User: The target is a DUF2188 domain-containing protein from the Rhizobium/Agrobacterium group.

Target sequence: MPRAFTSISIFAFDLDDRGQPVRAWKTVYDGGEAEAVEEAKAAARSHAGALVVKREGHPVVGEEGDPIVVFQSGKIGDFD

Starting nanobody, numbered sequentially: QVQLVESGGGLVQAGGSLRLSCAASGRTSSISIMGWFRQAPGKEREFVAAIRWSRGITYYADSVKGRFTISRDNAKNTVYLQMNSLKPEDTAVYYCAAKVQPGVGLRSGDFDYWGQGTQVTVSS

In silico complex, binder last:
Amino acid sequence: MPRAFTSISIFAFDLDDRGQPVRAWKTVYDGGEAEAVEEAKAAARSHAGALVVKREGHPVVGEEGDPIVVFQSGKIGDFD
Amino acid sequence: QVQLVESGGGLVQAGGSLRLSCAASGRTSSISIMGWFRQAPGKEREFVAAIRWSRGITYYADSVKGRFTISRDNAKNTVYLQMNSLKPEDTAVYYCAAKVQPGVGLRSGDFDYWGQGTQVTVSS
């Protein structure tokens, strides 16, 4: 049986002309949760906001659980 | 100190593909992140994609996710942007950019070195 895995994503947000947070970029982060949080903190120094989300999943089935926010800073928009 | 030269732009029909290349020269060992921005007429330069030089972690704007792939060849000091399923709204001058600082502020002001740009035109 394939083992469950955790996927970690980092999102960065900038503000549109109305001051609303919109996604600037995302990555599926290849590293640990603590390292991803440090990347998000660095991103938030330039971007309007940054967010780290993790999901539990099963690699062969491709099924992922609900998002869990493990870090956020600044202005956060829609990330799904 | 670092020079960036883009190539591979051109005219292509909607649904087509292009591959851009950006060759880096000079003090390339200082580069932490390379990426691509684009600028359409009358619009602000916008982030497209970036890649960490050392670990290959990739970052994408929403507008290109699933259609564009950034990759690198460290032996040639070159990054590539494979652009598939091209749309007329992808028409822009594409700029290669590089930064020394490893943090993932990926706004245009965060990048230290810029290429001259290569035109990509997608006709309907």
């Amino acid at each position: 049986m394939p083992r469950a895995f955790t996927s970690i994503s980092i999102f960065a947000f900038d503000l549109d002309d109305r001051g609303q947070p919109v996604r600037a970029w995302k990555t599926v982060y290849d590293g640990g949760e603590a390292e991803a949080v440090e990347e998000a903190k660095a991103a938030a120094r330039s971007h309007a906001g940054a967010l780290v989300v993790k999901r539990e999943g099963h690699p062969v089935v491709g099924e992922e659980g609900d998002p869990i926010v493990v870090f956020q800073s600044g202005k956060i928009g829609d990330f799904d | 100190q670092v020079q960036l030269v883009e190539s591979g732009g051109g005219l292509v029909q909607a649904g087509g593909s292009l591959r851009l290349s950006c060759a880096a020269s000079g003090r390339t060992s200082s580069i932490s992140i390379m990426g691509w921005f684009r600028q359409a007429p009358g619009k602000e330069r916008e982030f497209v994609a970036a890649i960490r030089w050392s670990r290959g972690i990739t970052y994408y704007a929403d507008s290109v996710k699933g259609r564009f792939t950034i990759s690198r060849d460290n032996a040639k000091n070159t990054v590539y942007l494979q652009m598939n399923s091209l749309k007329p709204e992808d028409t822009a001058v594409y700029y290669c950019a590089a930064k020394v600082q490893p943090g993932v502020g990926l706004r245009s002001g965060d990048f230290d070195y810029w290429g001259q740009g290569t035109q990509v035109t997608v006709s309907s």

Reply: All structures and outcomes here are computed, and none has been measured experimentally.

User: The first trial is Y59F+V104F. The binder's Y59, in CDR2, lies against the target's W25 and T27 and hydrogen-bonds to E39. V104, in CDR3, touches W25, E39 and A43. What happens?

Reply: Predicted binding is stronger, making this the current lead. F59 loses the hydrogen bond but keeps W25 and T27, while F104 reaches I10 and Y29 besides W25 and E39. The larger ring probably fills this hydrophobic patch better, though neither substitution is isolated. The binder's R52 also switches from E39 to D30.

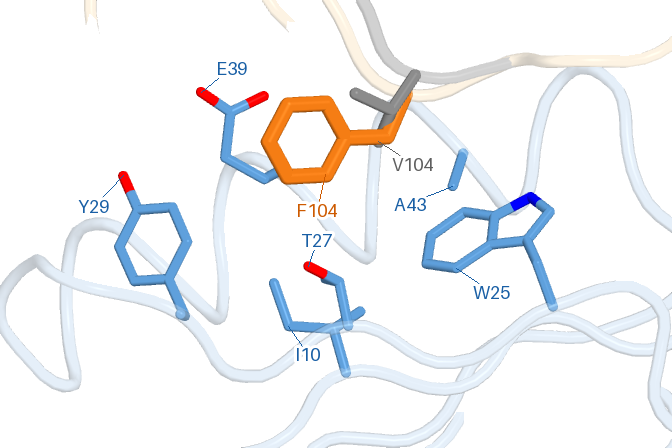
V104F near I10, W25 and Y29, with the old side chain gray, the new one orange and target residues blue. The close-ups each come from a single predicted structure, whose polar contacts are dashed; the text follows the consensus of the predictions, so the two can differ.

User: What about R52K+F104I, changing the CDR2 arginine paired with D30 and the ring on that patch?

Reply: Predicted binding is about the same, so the current lead stays. K52 pairs with E39, and I104 trades Y29 for A43. Keeping a positive charge and a sizeable hydrophobe seems sufficient here.

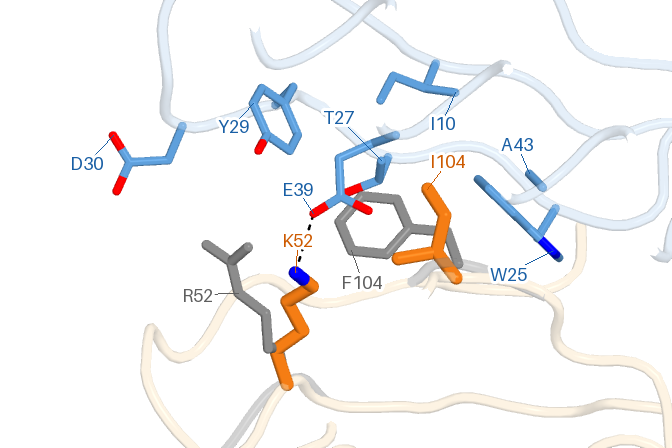
R52K+F104I near I10, W25, D30 and E39.

User: And F59M+R107L? F59 rests on W25 and T27, while R107 in CDR3 forms a salt bridge with D14 and touches S46 and H47.

Reply: It is a far poorer predicted binder, with no reliable placement on the target. Leucine cannot pair with D14 and methionine lacks a flat ring, so either could be responsible.

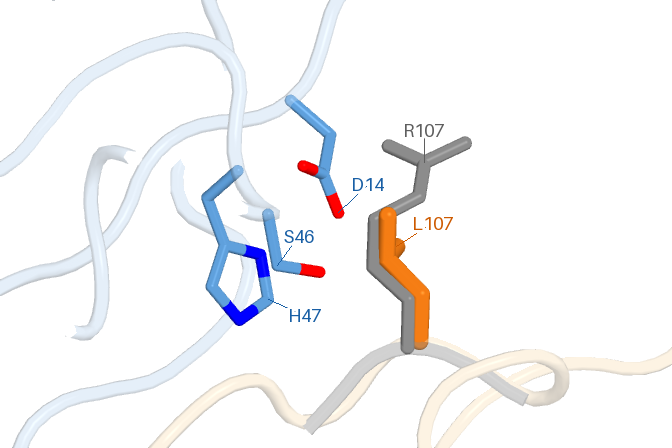
R107L overlaid on the earlier pose, near D14, S46 and H47.

User: F59L+F104H replaces both phenylalanines that touch the target's W25. How does it fare?

Reply: It underperforms badly in silico, and no convincing complex emerges. Leucine is smaller and histidine more polar, which may leave the hydrophobic surface poorly covered.

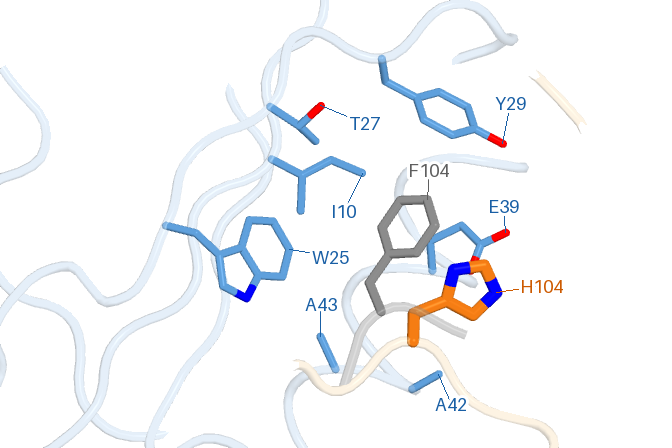
F104H overlaid on the earlier pose, near I10, W25 and Y29.

User: Next is R55H+D110H. R55 in CDR2 pairs with D30, and D110 in CDR3 hydrogen-bonds to S46.

Reply: This is predicted to be very damaging, leaving the binding mode uncertain. Mostly neutral histidine is probably a poor stand-in for either charged residue.

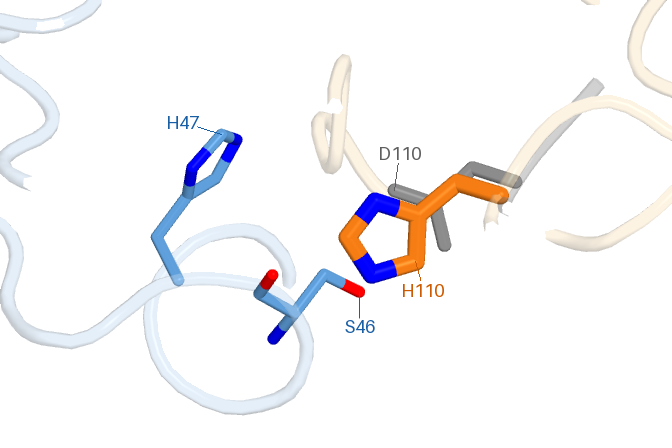
D110H near S46 and H47.

User: What of G103R+G105S? In CDR3, G103 only grazes E39, and G105 brushes A43, S46 and H47.

Reply: Predicted binding is much weaker, with no dependable pose. Added side chains may crowd the target's helix or distort a turn that relies on glycine.

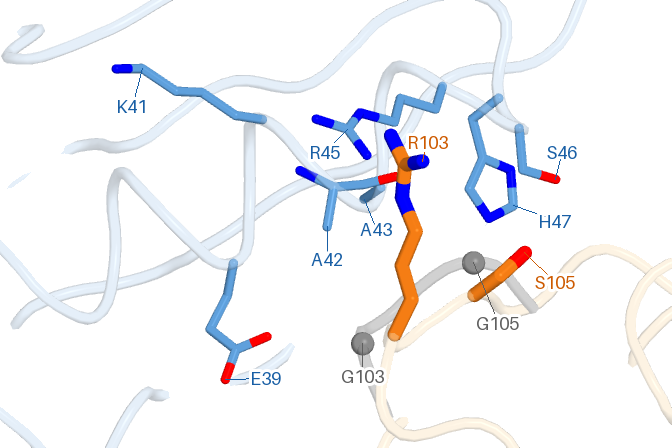
G103R+G105S overlaid on the earlier pose, near E39, A42, A43 and S46.

User: R55G+F104V changes the arginine paired with D30 and the ring touching I10, W25, Y29 and E39. What follows?

Reply: The pair is expected to reduce affinity. G55 makes no lasting contact, V104 misses I10 and Y29, and R52 swings from D30 to E39. Losing both D30 salt bridges and some hydrophobic coverage plausibly explains it.

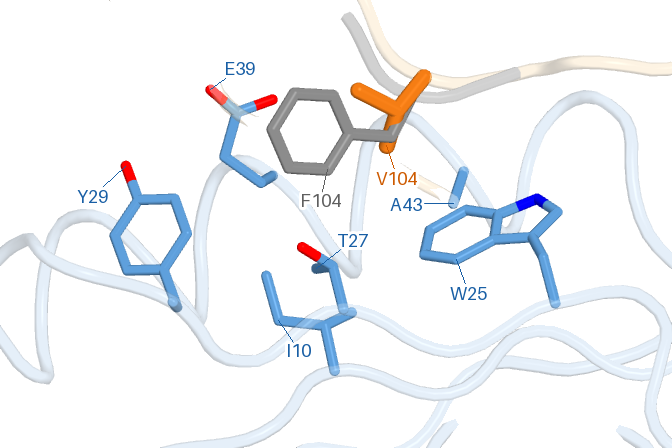
F104V near I10, W25, Y29 and A43.

User: And T58Q+S108P? T58 in CDR2 makes a backbone hydrogen bond to T27, while S108 in CDR3 has no persistent contact.

Reply: This outperforms in silico and becomes the current lead. Q58 keeps the backbone bond, and P108 stays off the target. Elsewhere, R52 adds E39 and R55 hydrogen-bonds to Y29. The substituted residues' own contacts don't explain the gain, although proline might stiffen the loop.

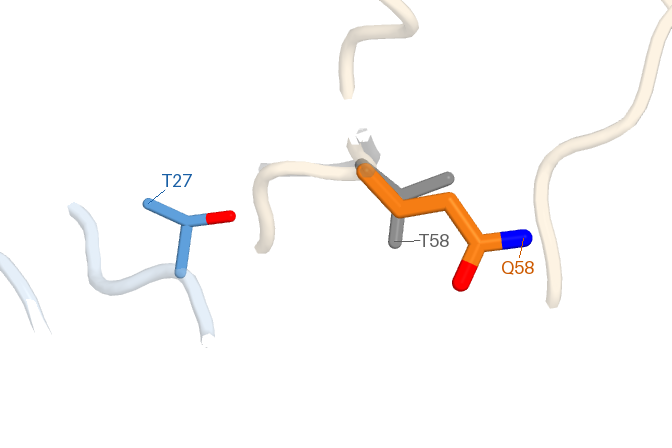
T58Q beside T27.

User: How about I57T+G103A? I57 in CDR2 lies against T27, Y29 and D30, and G103 skims E39.

Reply: It is a better predicted binder and takes over as the current lead. T57 keeps T27 and hydrogen-bonds to D30, while A103 lightly touches A42. A hydroxyl likely suits the neighboring carboxylate better than a hydrocarbon does, though alanine may contribute.

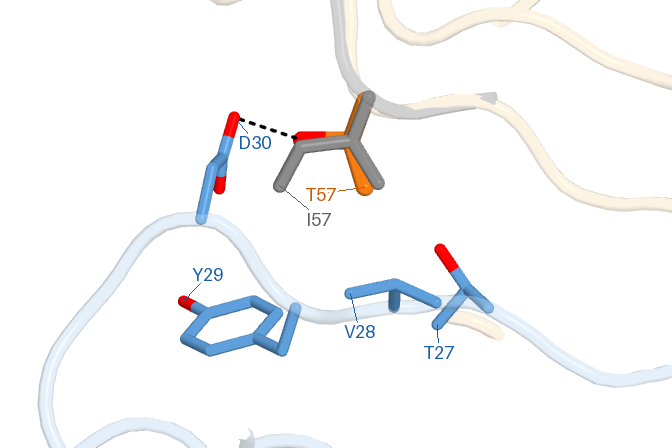
I57T near T27, Y29 and D30.

User: Then comes R52K+T57I. R52 now bridges D30 and E39, and T57 has that bond to D30.

Reply: Predicted binding is weaker. K52 holds no stable contact, and I57 touches T27, Y29 and D30 without the hydrogen bond. Lysine was tolerated earlier, but here it may be giving up more, since arginine's broad tip spans two acids.

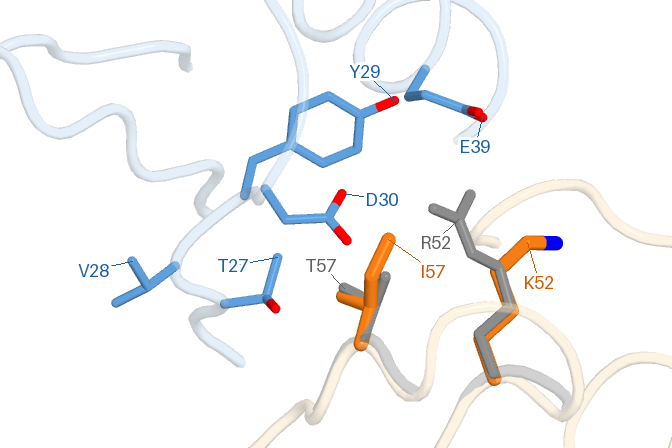
R52K+T57I near T27, Y29, D30 and E39.

User: What about R52M+R107L, at the arginines paired with D30 and E39, and with D14?

Reply: This is expected to reduce affinity sharply, and the nanobody finds no trustworthy position. Hydrophobic replacements probably leave acids at both ends of the site without partners.

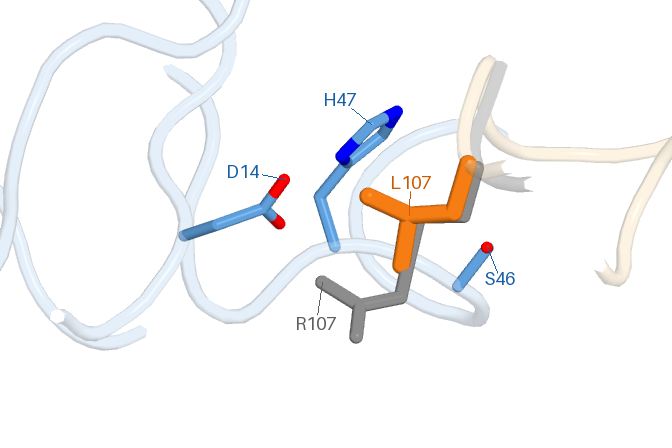
R107L overlaid on the earlier pose, beside D14, S46 and H47.

User: T57N+R107Q puts amides where T57 meets T27 and D30, and where R107 meets D14 and H47. The result?

Reply: It is a much poorer predicted binder, lacking a credible pose. Glutamine is polar but uncharged, so D14 may need a true salt bridge. Asparagine could also fit less well than threonine.

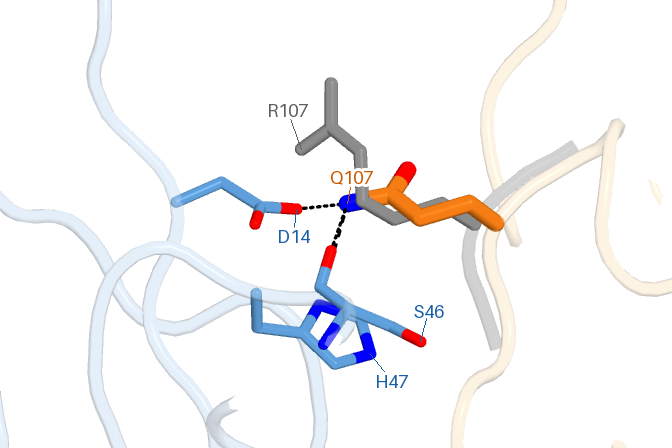
R107Q near D14, S46 and H47.

User: Q58T+F59Y restores two starting residues. Q58 bonds to T27 through the backbone, and F59 covers W25 and T27.

Reply: The reversal is predicted to be severely damaging, with no well-defined complex. Both residues were accommodated at the start, so the contacts don't explain this. Their effect may depend on the substitutions made since.

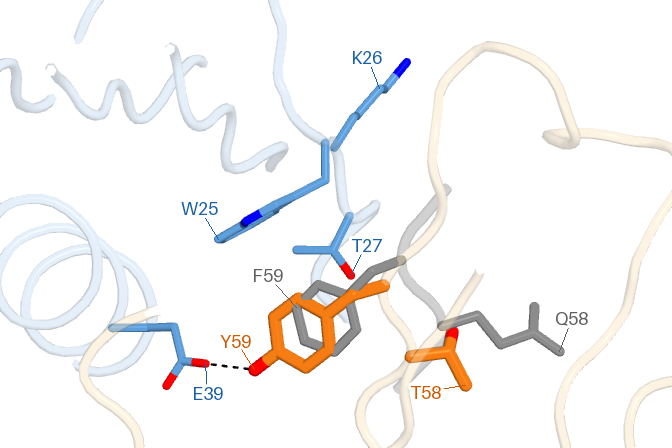
Q58T+F59Y near W25, K26, T27 and E39.

User: And R52K+R55H? R52 pairs with D30 and E39, while R55 pairs with D30 and E35 and bonds to the D30 backbone.

Reply: Predicted binding is far weaker. K52 only brushes E39, H55 makes no consistent contact, and T57 loses its bond to D30. These polar contacts appear to support one another.

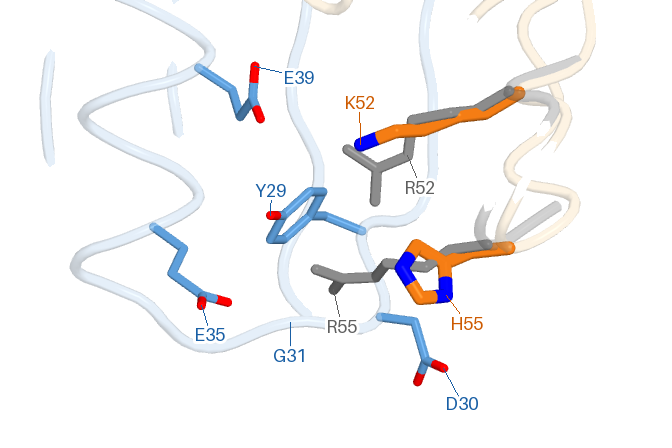
R52K+R55H near D30, E35 and E39.

User: How does R55H+T57Y do? Both old residues hold D30, with R55 also reaching E35 and T57 touching T27.

Reply: It underperforms heavily in silico, and its placement is unresolved. Histidine probably forfeits the salt bridges, and tyrosine may be too bulky here.

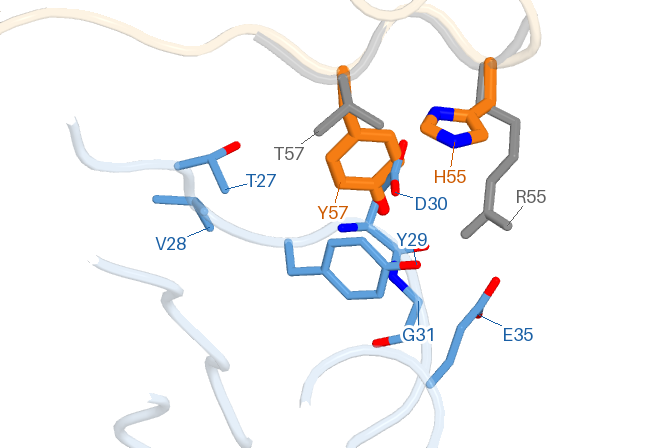
R55H+T57Y overlaid on the earlier pose, near T27, D30 and E35.

User: What about R52Y+A103I? R52 spans D30 and E39, and A103 just reaches A42.

Reply: The pair is predicted to be highly damaging, with no clear binding mode. Tyrosine removes the charge, and isoleucine may crowd the helix, as suspected for arginine at 103.

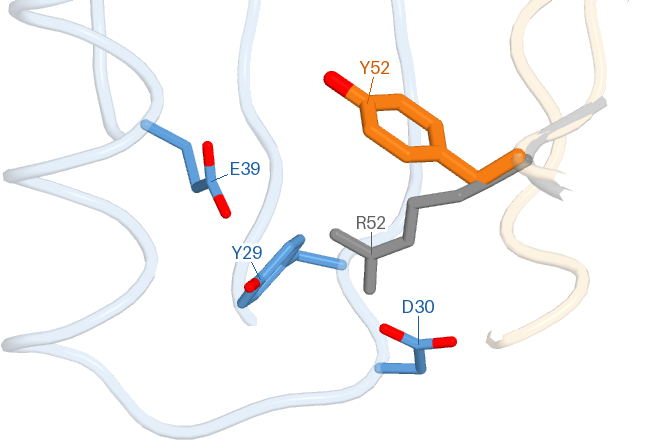
R52Y overlaid on the earlier pose, near Y29, D30 and E39.

User: Which design is best overall, and what does this target want?

Reply: The best carries I57T+T58Q+Y59F+G103A+V104F+S108P and is a far better predicted binder than the start, with a confidently modelled interface.

Final sequence: QVQLVESGGGLVQAGGSLRLSCAASGRTSSISIMGWFRQAPGKEREFVAAIRWSRGTQFYADSVKGRFTISRDNAKNTVYLQMNSLKPEDTAVYYCAAKVQPAFGLRPGDFDYWGQGTQVTVSS

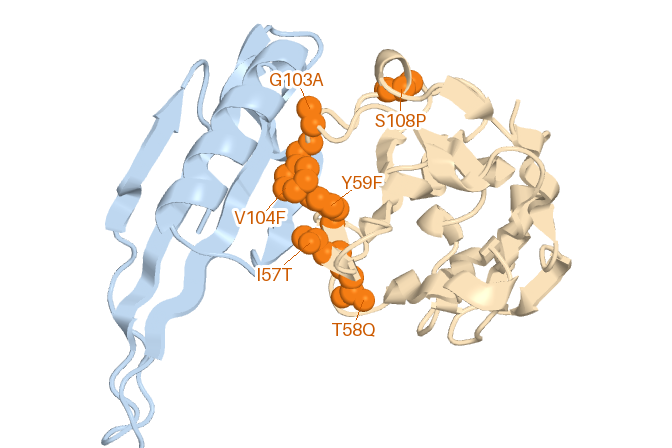
The final complex, with the target pale blue, the binder pale orange and side chains that differ from the start as orange spheres.

Substitutions always came in pairs, so individual preferences are inferences. The predictions favor a hydrophobic center, with the binder's F47, F59, F104 and L106 around the target's W25. Phenylalanine suits 59, and 104 appears to want a large hydrophobe, either phenylalanine or isoleucine.

Around that center, they favor arginines at 52 and 55 facing the target's D30, E35 and E39, threonine at 57 bonding to D30, and arginine at 107 facing D14. The binder's Q58 and Y60 make backbone bonds along the target's K26 and T27, D62 pairs with R23, and D110 bonds to S46. Proline at 108 belongs to a favored pair despite making no steady contact.

The predictions argue against neutralizing those arginines, putting histidine at 104 or 110, restoring T58 and Y59 together, or adding bulk at 57, 103 and 105.